User: The target is a UPF0033 domain-containing protein from Ktedonobacterales: MEGSNTTIRPDKILDLGTEGCSRLLENIADALVDLAPGQVLLVIANDPAAPLDIKVWSRTTGNTLLQANLIENQYLIQKKRS

The starting antibody Fv is: VH: QVQLQESGPGLVKPSETLSLTCTVSGFSISNLPLHWVRQAPGKGLEWLGVILTLGITNYNTPFTSRLTISVDTSKNQFSLKLSSVTAADTAVYYCARSIEYYIDHWGQGTLVTVSS VL: EIVLTQSPDFQSVTPKEKVTITCRASQSIGTNLHWYQQKPDQSPKLLIKHASTLESGIPSRFSGSGSGTDFTLTINSLEAEDAATYYCQQLYGADGTFGQGTKLEIK

Backbone model:
Amino acid sequence: MEGSNTTIRPDKILDLGTEGCSRLLENIADALVDLAPGQVLLVIANDPAAPLDIKVWSRTTGNTLLQANLIENQYLIQKKRS
Amino acid sequence: QVQLQESGPGLVKPSETLSLTCTVSGFSISNLPLHWVRQAPGKGLEWLGVILTLGITNYNTPFTSRLTISVDTSKNQFSLKLSSVTAADTAVYYCARSIEYYIDHWGQGTLVTVSS
Amino acid sequence: EIVLTQSPDFQSVTPKEKVTITCRASQSIGTNLHWYQQKPDQSPKLLIKHASTLESGIPSRFSGSGSGTDFTLTINSLEAEDAATYYCQQLYGADGTFGQGTKLEIK
């Protein structure tokens, strides 16, 4: 069982819940402002667009998507180092 | 009910710009990622790119210099422009939407022929 | 780019037979692999999402399995209407990709 090796402690939690029209990526970007480079944000988002939005956004912005859990609607994002 | 429908010229001259519009009903184009996919005659499916809910685009690498995907939210439409076309761009073009990491609805497709 | 390689490219099959189509991803994508059916002159149709979840309205003779890099689509008792081209697809990587397709024909 590999459960314990997937536990990453976030530095901040952004719970967007069911706010599909809440501008998912803007809220994520705003939440990252307060984090130091390399720190981790946990995003909880039920929006069906979230998996692809976050995946592509992380590539284009240089922030790293460490984990995407589509069952629990949770995303761990590491703020870029620069 | 969700529907996507491609429209635009079926014939485009080489070196010109291929321009297509996808008209969407049953959902707002602002709420889900929107894709263009093409299929050359007798060939497989080729993903061209996506426009995300905030207007961020990601294009398949071979197309980054020629492809533009844009939205017109007032008409619930999104569009494809592919510049400097050649015969190799002859294909059926599909618009599509995705949920999570999969495409759940496709348009009917429209054939665009690139010929003199 | 995540390359999806399907096998076989073509298969001629007898009705009622079990058919297996494979898709190999060039890097791990977890269970983020999806299967589509395309009949001649039609748009692709979603069959299986997330490697193994059957889409609503799809007959139970279709099933999917796999994770990581190796995935399988199975048709347990082929019907004549299943003659089509089948594609695996992913949007997990930065660029979306499709496998090259597997064409099934009825003998």
């Amino acid at each position: 069982m590999e459960g314990s090796n997937t536990t990453i402690r976030p530095d901040k939690i952004l719970d967007l819940g069911t706010e599909g029209c809440s501008r998912l990526l803007e809220n994520i970007a705003d939440a990252l402002v307060d984090l130091a480079p390399g720190q981790v944000l946990l995003v909880i988002a039920n929006d069906p667009a979230a998996p692809l939005d976050i995946k592509v956004w992380s590539r284009t912005t240089g922030n790293t998507l460490l984990q995407a859990n589509l069952i629990e609607n949770q995303y761990l994002i590491q703020k870029k180092r620069s | 009910q969700v529907q996507l429908q491609e429209s635009g010229p079926g014939l485009v001259k080489p070196s010109e710009t291929l321009s297509l519009t996808c008209t969407v009903s049953g959902f707002s184009i602002s709420n889900l990622p929107l894709h263009w996919v093409r299929q050359a005659p007798g060939k497989g499916l080729e993903w061209l790119g996506v426009i995300l809910t905030l207007g961020i685009t990601n294009y398949n690498t071979p197309f980054t210099s020629r492809l533009t995907i844009s939205v017109d939210t007032s008409k619930n439409q999104f569009s494809l422009k592919l510049s400097s076309v050649t015969a190799a761009d002859t294909a059926v073009y599909y618009c599509a939407r995705s949920i999570e990491y999969y495409i759940d609805h496709w348009g009917q497709g429209t054939l665009v022929t690139v010929s003199s | 780019e995540i390359v999806l390689t399907q096998s076989p490219d073509f298969q001629s099959v007898t009705p009622k037979e079990k058919v297996t189509i494979t898709c190999r991803a060039s890097q791990s994508i977890g269970t983020n692999l999806h299967w589509y059916q395309q009949k001649p002159d039609q748009s692709p149709k979603l069959l299986i999402k997330h490697a193994s979840t059957l889409e609503s309205g799809i007959p139970s003779r279709f099933s999917g399995s796999g994770s990581g890099t190796d995935f399988t689509l199975t048709i347990n008792s082929l019907e004549a209407e299943d003659a089509a081209t089948y594609y695996c697809q992913q949007l997990y990587g930065a660029d979306g990709t499709f496998g090259q397709g597997t064409k099934l024909e009825i003998k």

Where do they meet?

Advisor: The modelled site centres on the target helix running from Ala49 through Arg59, with Pro48, Leu25 and Leu70 nearby. The heavy-chain CDR loops supply most of the packing, while light-chain CDR-L3 reaches target Leu52, Lys55 and Arg59. Numbering is sequential along each chain, not by an antibody scheme. All structures and outcomes here come from computation, not from an assay.

User: What happens with heavy-chain V50M and S98V plus light-chain N32V?

Advisor: Computed binding goes down sharply. Heavy-chain Val50 and Ser98 only graze target Leu52, as light-chain Asn32 does target Leu70. The candidate cannot be placed reliably, so contacts do not explain the loss.

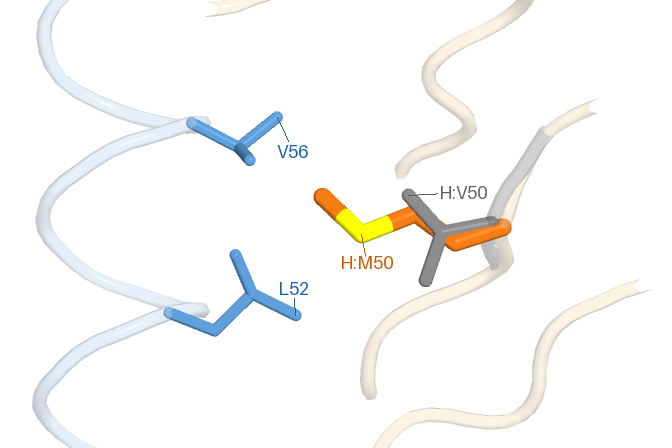
Heavy-chain V50M overlaid on the incumbent's pose near target Leu52 and Val56, with the old side chain gray, the new one orange and target residues blue. Each close-up shows one of several predicted models, with close polar atoms joined by dashes; the text follows the consensus of the predictions, so the two can differ.

User: What about heavy-chain T53P and Y101R?

Advisor: Predicted binding is much weaker. Heavy-chain Thr53 hydrogen-bonds to target Asp53. Heavy-chain Tyr101 lies against target Pro51, Leu52, Lys55 and Leu70 and hydrogen-bonds to the Pro51 backbone. No dependable pose emerges, but proline lacks threonine's hydroxyl, and arginine may bring an unwelcome charge to a largely nonpolar patch.

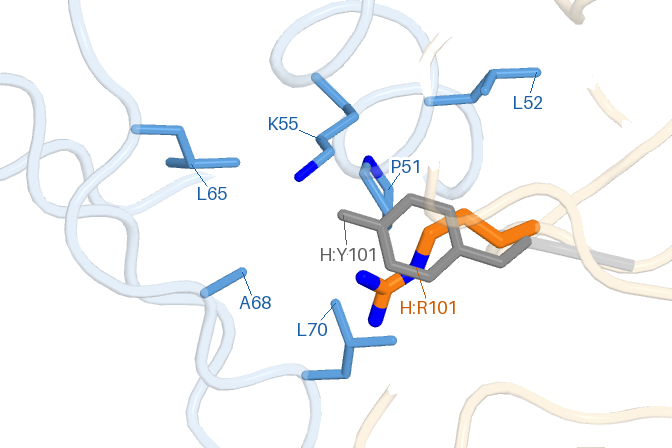
Heavy-chain Y101R overlaid on the incumbent's pose near target Pro51, Leu52, Lys55 and Leu70.

User: And heavy-chain I99L?

Advisor: This replacement is predicted to impair binding. Ile99 in CDR-H3 rests on target Pro48, whereas the leucine version has no trustworthy placement. The two are equal in size, so shape may matter here.

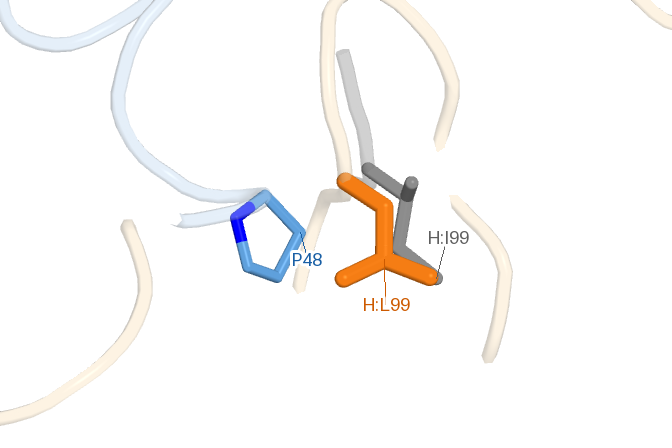
Heavy-chain I99L beside target Pro48.

User: How do heavy-chain L54Q, I56M and S98R fare?

Advisor: The candidate is expected to be a much weaker binder. In CDR-H2, Leu54 meets target Leu25, and Ile56 skims target Leu25, Trp57 and Thr60. Glutamine and arginine may be too polar near target Leu25 and Leu52, but the pose is uncertain and no replacement is isolated.

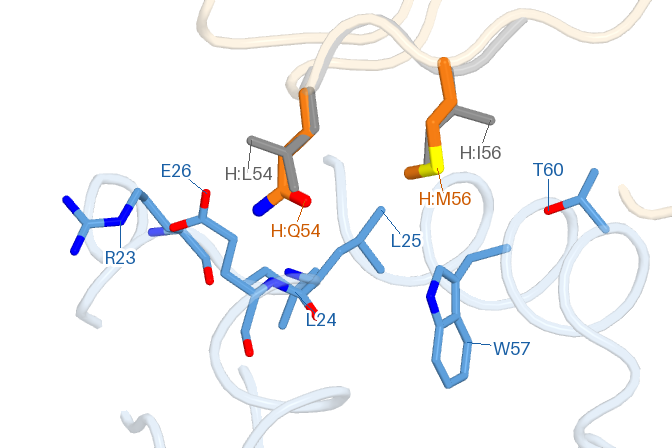
Heavy-chain L54Q and I56M overlaid on the incumbent's pose near target Leu25, Trp57 and Thr60.

User: What do heavy-chain L52K and Y101D do?

Advisor: Computed binding drops steeply. Heavy-chain Leu52 sits against target Leu52, Asp53 and Val56, so both replacements put charges where side chains pack on the helix. Stripping water from those charges could be costly, though the new geometry is unresolved.

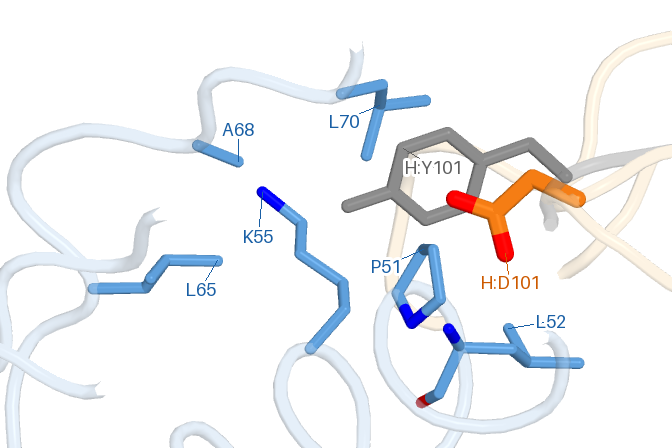
Heavy-chain Y101D overlaid on the incumbent's pose near target Pro51, Leu52, Lys55 and Leu70.

User: What about heavy-chain I56F?

Advisor: Predicted binding is weaker. Heavy-chain Ile56 makes only glancing contact, and with phenylalanine the complex has no reliable arrangement. A rigid ring may fit poorly beside target Trp57 and Thr60.

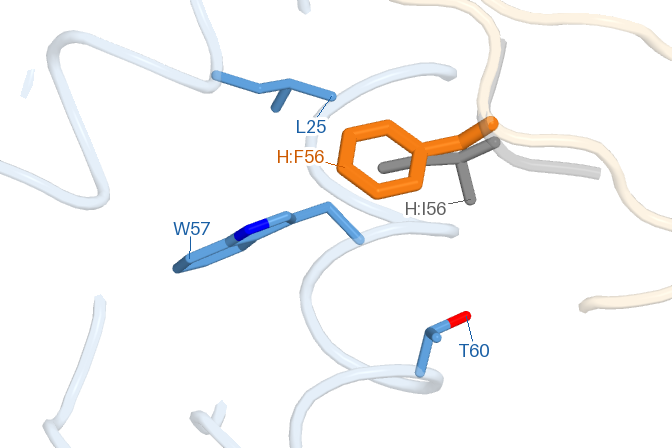
Heavy-chain I56F near target Leu25, Trp57 and Thr60.

User: And heavy-chain Y101W?

Advisor: Computed binding goes down. Tryptophan stays aromatic but is bulkier and lacks tyrosine's hydroxyl. Its placement is uncertain, yet the result suggests that a ring alone does not satisfy the patch between target Pro51 and Leu70.

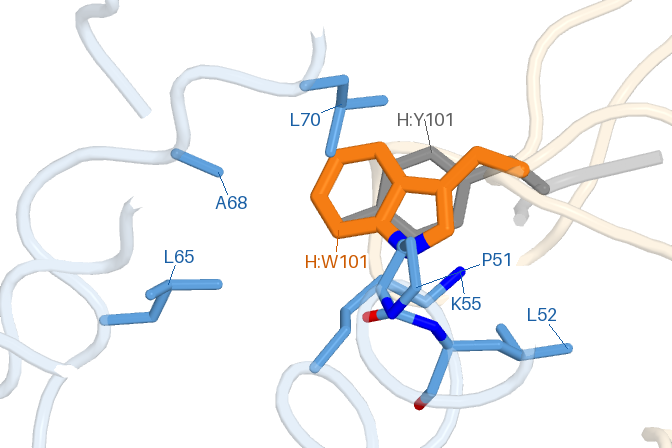
Heavy-chain Y101W near target Pro51, Leu52, Lys55 and Leu70.

User: How does heavy-chain L52I fare?

Advisor: Predicted binding is much stronger, and this candidate replaces the start as the incumbent. Ile52 keeps target Asp53 and Val56 but no longer packs against target Leu52. Heavy-chain Thr53 trades its packing and hydrogen bond with target Asp53 for contact with target Leu25, and heavy-chain Leu54 reaches target Glu26. Heavy-chain Tyr101 loses its hydrogen bond to target Pro51. Branching nearer the backbone may seat CDR-H2 better, though these contacts do not readily explain so large a gain.

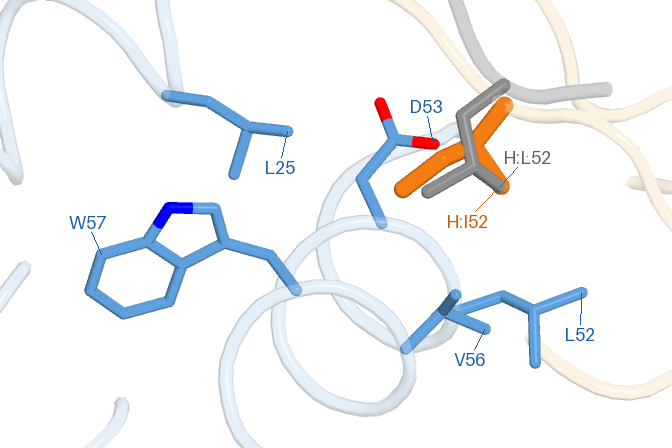
Heavy-chain L52I near target Leu52, Asp53, Val56 and Trp57.

User: What about light-chain L91F and G93T?

Advisor: The pair is predicted to improve binding, and both carry forward. In the incumbent, light-chain Leu91 only brushes target Leu52 and Lys55; phenylalanine settles against that leucine. Light-chain position 93 stays marginal to target Lys55. Light-chain Ala94 shifts from target Arg59 to Val56, while heavy-chain Leu54 and Asn58 lose their packing with target Leu25 and Val56, respectively. The ring plausibly fills a nonpolar gap, but its effect is not isolated.

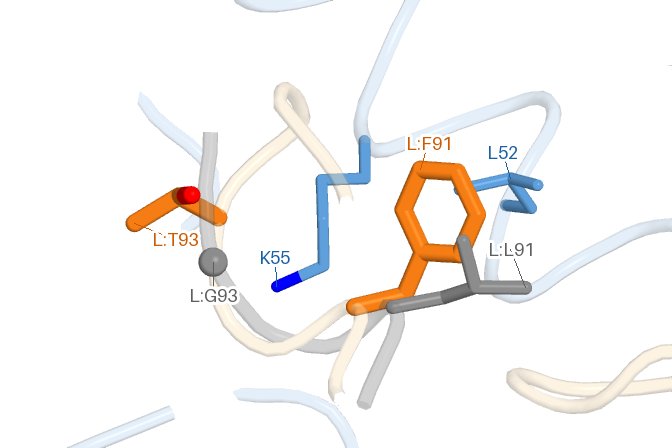
Light-chain L91F and G93T beside target Leu52 and Lys55.

User: And heavy-chain N58D?

Advisor: Computed binding is about the same, so the incumbent stays. Asn58 in CDR-H2 hardly reaches target Val56 and Arg59, whereas aspartate contacts Arg59 and forms a salt bridge. The cost of taking both charges from water may cancel their attraction.

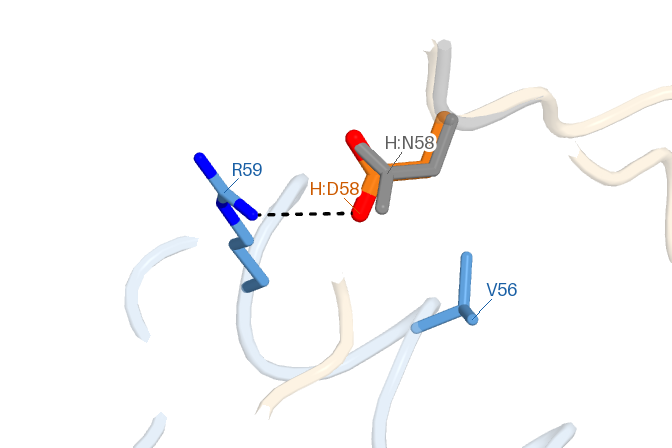
Heavy-chain N58D near target Val56 and Arg59.

User: What do heavy-chain L54S, E100G and Y101L do?

Advisor: This candidate is expected to be a weaker binder. Serine gives up contact with target Glu26. Glycine keeps the backbone hydrogen bond to target Pro48 but loses glutamate's packing against target Pro51 and Leu70. Leucine covers tyrosine's patch plus target Leu52, and heavy-chain Thr53 again hydrogen-bonds to target Asp53. The lost side-chain surface may outweigh these gains.

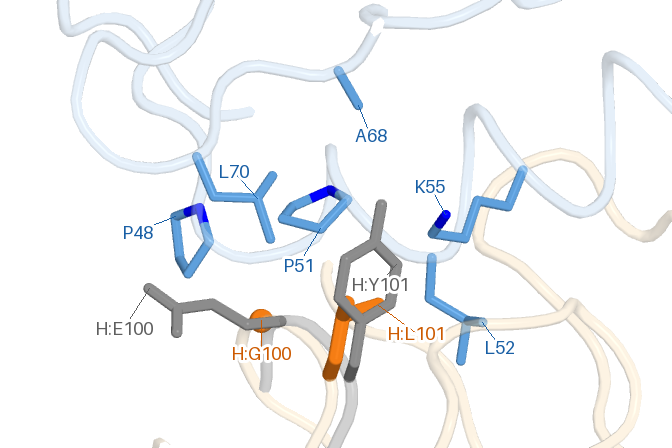
Heavy-chain Y101L and E100G near target Pro48, Pro51, Lys55 and Leu70.

User: What about heavy-chain I56N and Y101Q?

Advisor: Predicted binding is far weaker. The incumbent's heavy-chain Ile56 now rests on target Thr60, and its Tyr101 on target Pro51, Lys55 and Leu70. Polar amides probably replace that packing poorly, although there is no credible pose to inspect.

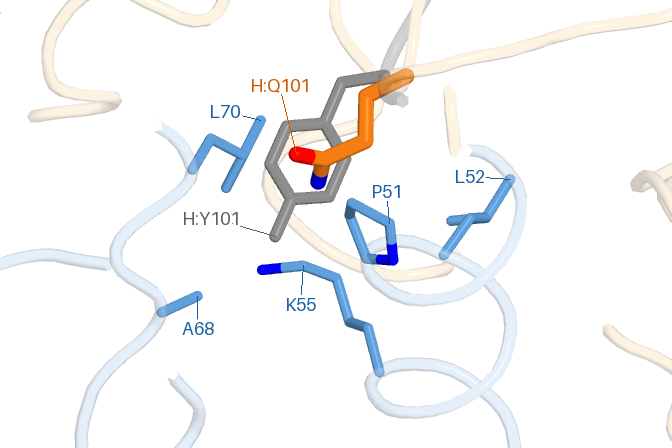
Heavy-chain Y101Q overlaid on the incumbent's pose near target Pro51, Lys55 and Leu70.

User: And heavy-chain S98L and I99W with light-chain A94D?

Advisor: Computed binding goes down a long way. Leucine gains packing with target Leu52, tryptophan stays on target Pro48, and aspartate leaves target Val56 for a salt bridge with Arg59. However, heavy-chain Glu100 loses target Leu70, and heavy-chain Tyr101 loses target Lys55. Extra bulk may displace CDR-H3, or the new charge may repel light-chain Asp95.

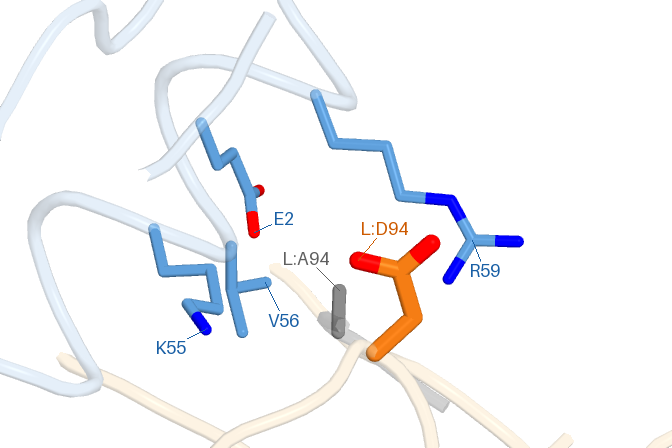
Light-chain A94D near target Lys55, Val56 and Arg59.

User: How does light-chain Y92N fare?

Advisor: Predicted binding is essentially unchanged, and the incumbent keeps tyrosine. Both residues hydrogen-bond to target Lys55 through their own backbone, which probably explains the tolerance.

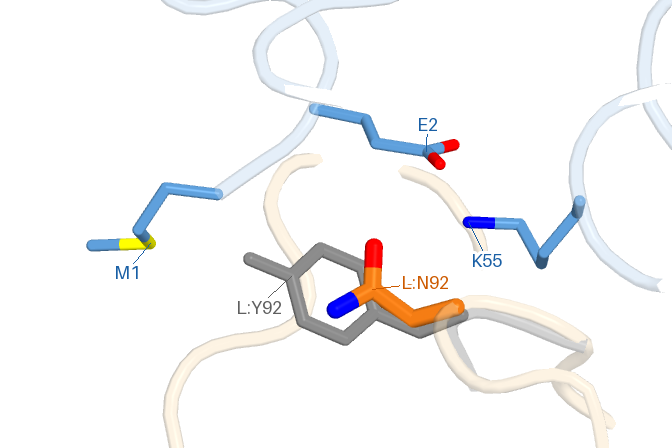
Light-chain Y92N near target Met1, Glu2 and Lys55.

User: What about heavy-chain I56R?

Advisor: It is predicted to impair binding severely. Isoleucine's packing against target Thr60 gives way to a hydrogen bond with it and contact with target Trp57, while heavy-chain Glu100 loses target Leu70. The hydrogen bond may not repay fitting a long, charged side chain into a spot suited to a compact one.

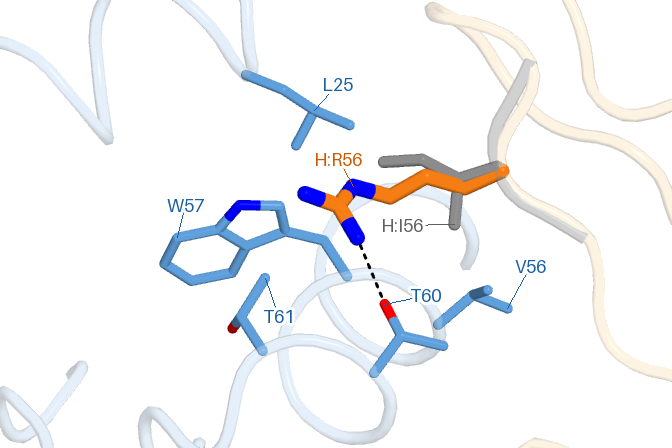
Heavy-chain I56R near target Leu25, Trp57 and Thr60.

User: And heavy-chain S98A, I99L and E100D?

Advisor: The result is expected to be a far weaker binder. Alanine, like serine, only grazes target Leu52, and leucine still meets target Pro48. Aspartate keeps the backbone hydrogen bond to Pro48 but loses the packing with target Pro51 and Leu70. Its shorter reach may contribute, as may I99L, which is unfavorable alone in the starting design.

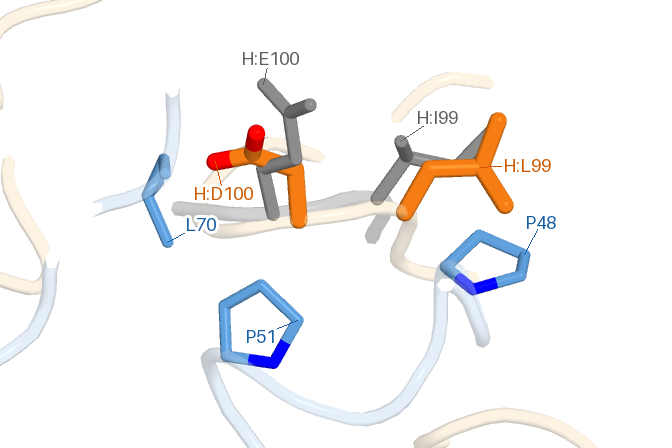
Heavy-chain E100D and I99L near target Pro48, Pro51 and Leu70.

User: What do heavy-chain T53K and I99F with light-chain T93H do?

Advisor: Computed binding goes up, and this candidate becomes the incumbent. Where heavy-chain Thr53 rests on target Leu25, lysine lies along target Leu24, Leu25 and Asp53 and forms salt bridges with target Asp47 and Asp53. Heavy-chain Leu54 also regains target Leu25. Phenylalanine keeps the contact with target Pro48, and histidine remains peripheral to target Lys55. Lysine's nonpolar stem and charged tip appear to suit leucines beside aspartates, but the gain belongs to the replacements together.

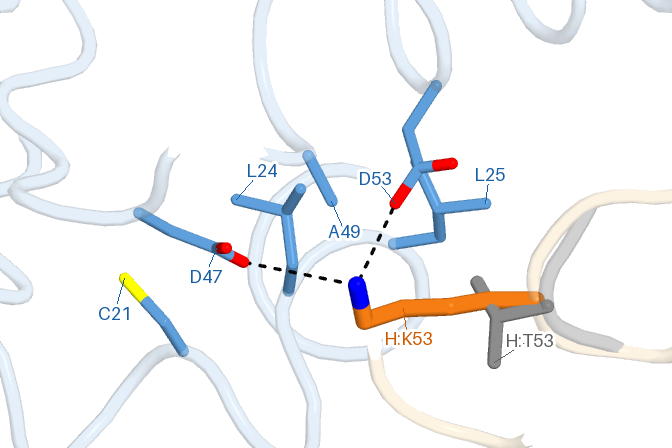
Heavy-chain T53K near target Leu24, Leu25, Asp47 and Asp53.

User: Which design is best overall?

Advisor: The one combining heavy-chain L52I, T53K and I99F with light-chain L91F and G93H. Its predicted binding is much stronger than the start's, and its interface is modelled with confidence.

Its sequence is: VH: QVQLQESGPGLVKPSETLSLTCTVSGFSISNLPLHWVRQAPGKGLEWLGVIIKLGITNYNTPFTSRLTISVDTSKNQFSLKLSSVTAADTAVYYCARSFEYYIDHWGQGTLVTVSS VL: EIVLTQSPDFQSVTPKEKVTITCRASQSIGTNLHWYQQKPDQSPKLLIKHASTLESGIPSRFSGSGSGTDFTLTINSLEAEDAATYYCQQFYHADGTFGQGTKLEIK

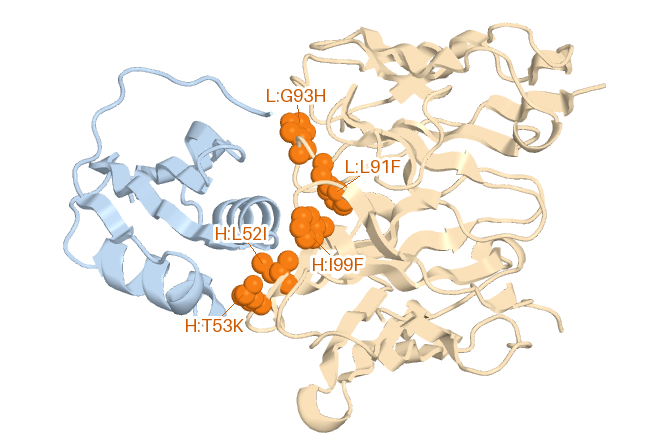
The whole final complex, with the target pale blue, the binder pale orange and side chains that differ from the start as orange spheres.

User: What does this target want from a binder?

Advisor: The predictions favor closely fitted nonpolar packing along the helix, with complementary charges beside it. In CDR-H2, they favor isoleucine at 52, against target Asp53, Val56 and Trp57, and at 56, against target Thr60; single replacements support both. The best design also has heavy-chain Lys53 at the target's aspartates and Leu54 on target Leu25, though that evidence comes from combined replacements.

In CDR-H3, the favored arrangement is isoleucine or phenylalanine at 99 over target Pro48, Glu100 with its backbone hydrogen bond and its reach to target Pro51 and Leu70, and Tyr101 alongside. In CDR-L3, it is Phe91 on target Leu52, a backbone hydrogen bond from 92 to target Lys55, and Asp95 paired with target Arg59.

The predictions disfavor phenylalanine or arginine at heavy-chain 56 and tryptophan at heavy-chain 101. Combinations that shorten heavy-chain 100, enlarge heavy-chain 98, or put a charge or amide at heavy-chain 101 also fare poorly. An added salt bridge or hydrogen bond does not by itself ensure stronger computed binding, especially when existing packing is lost.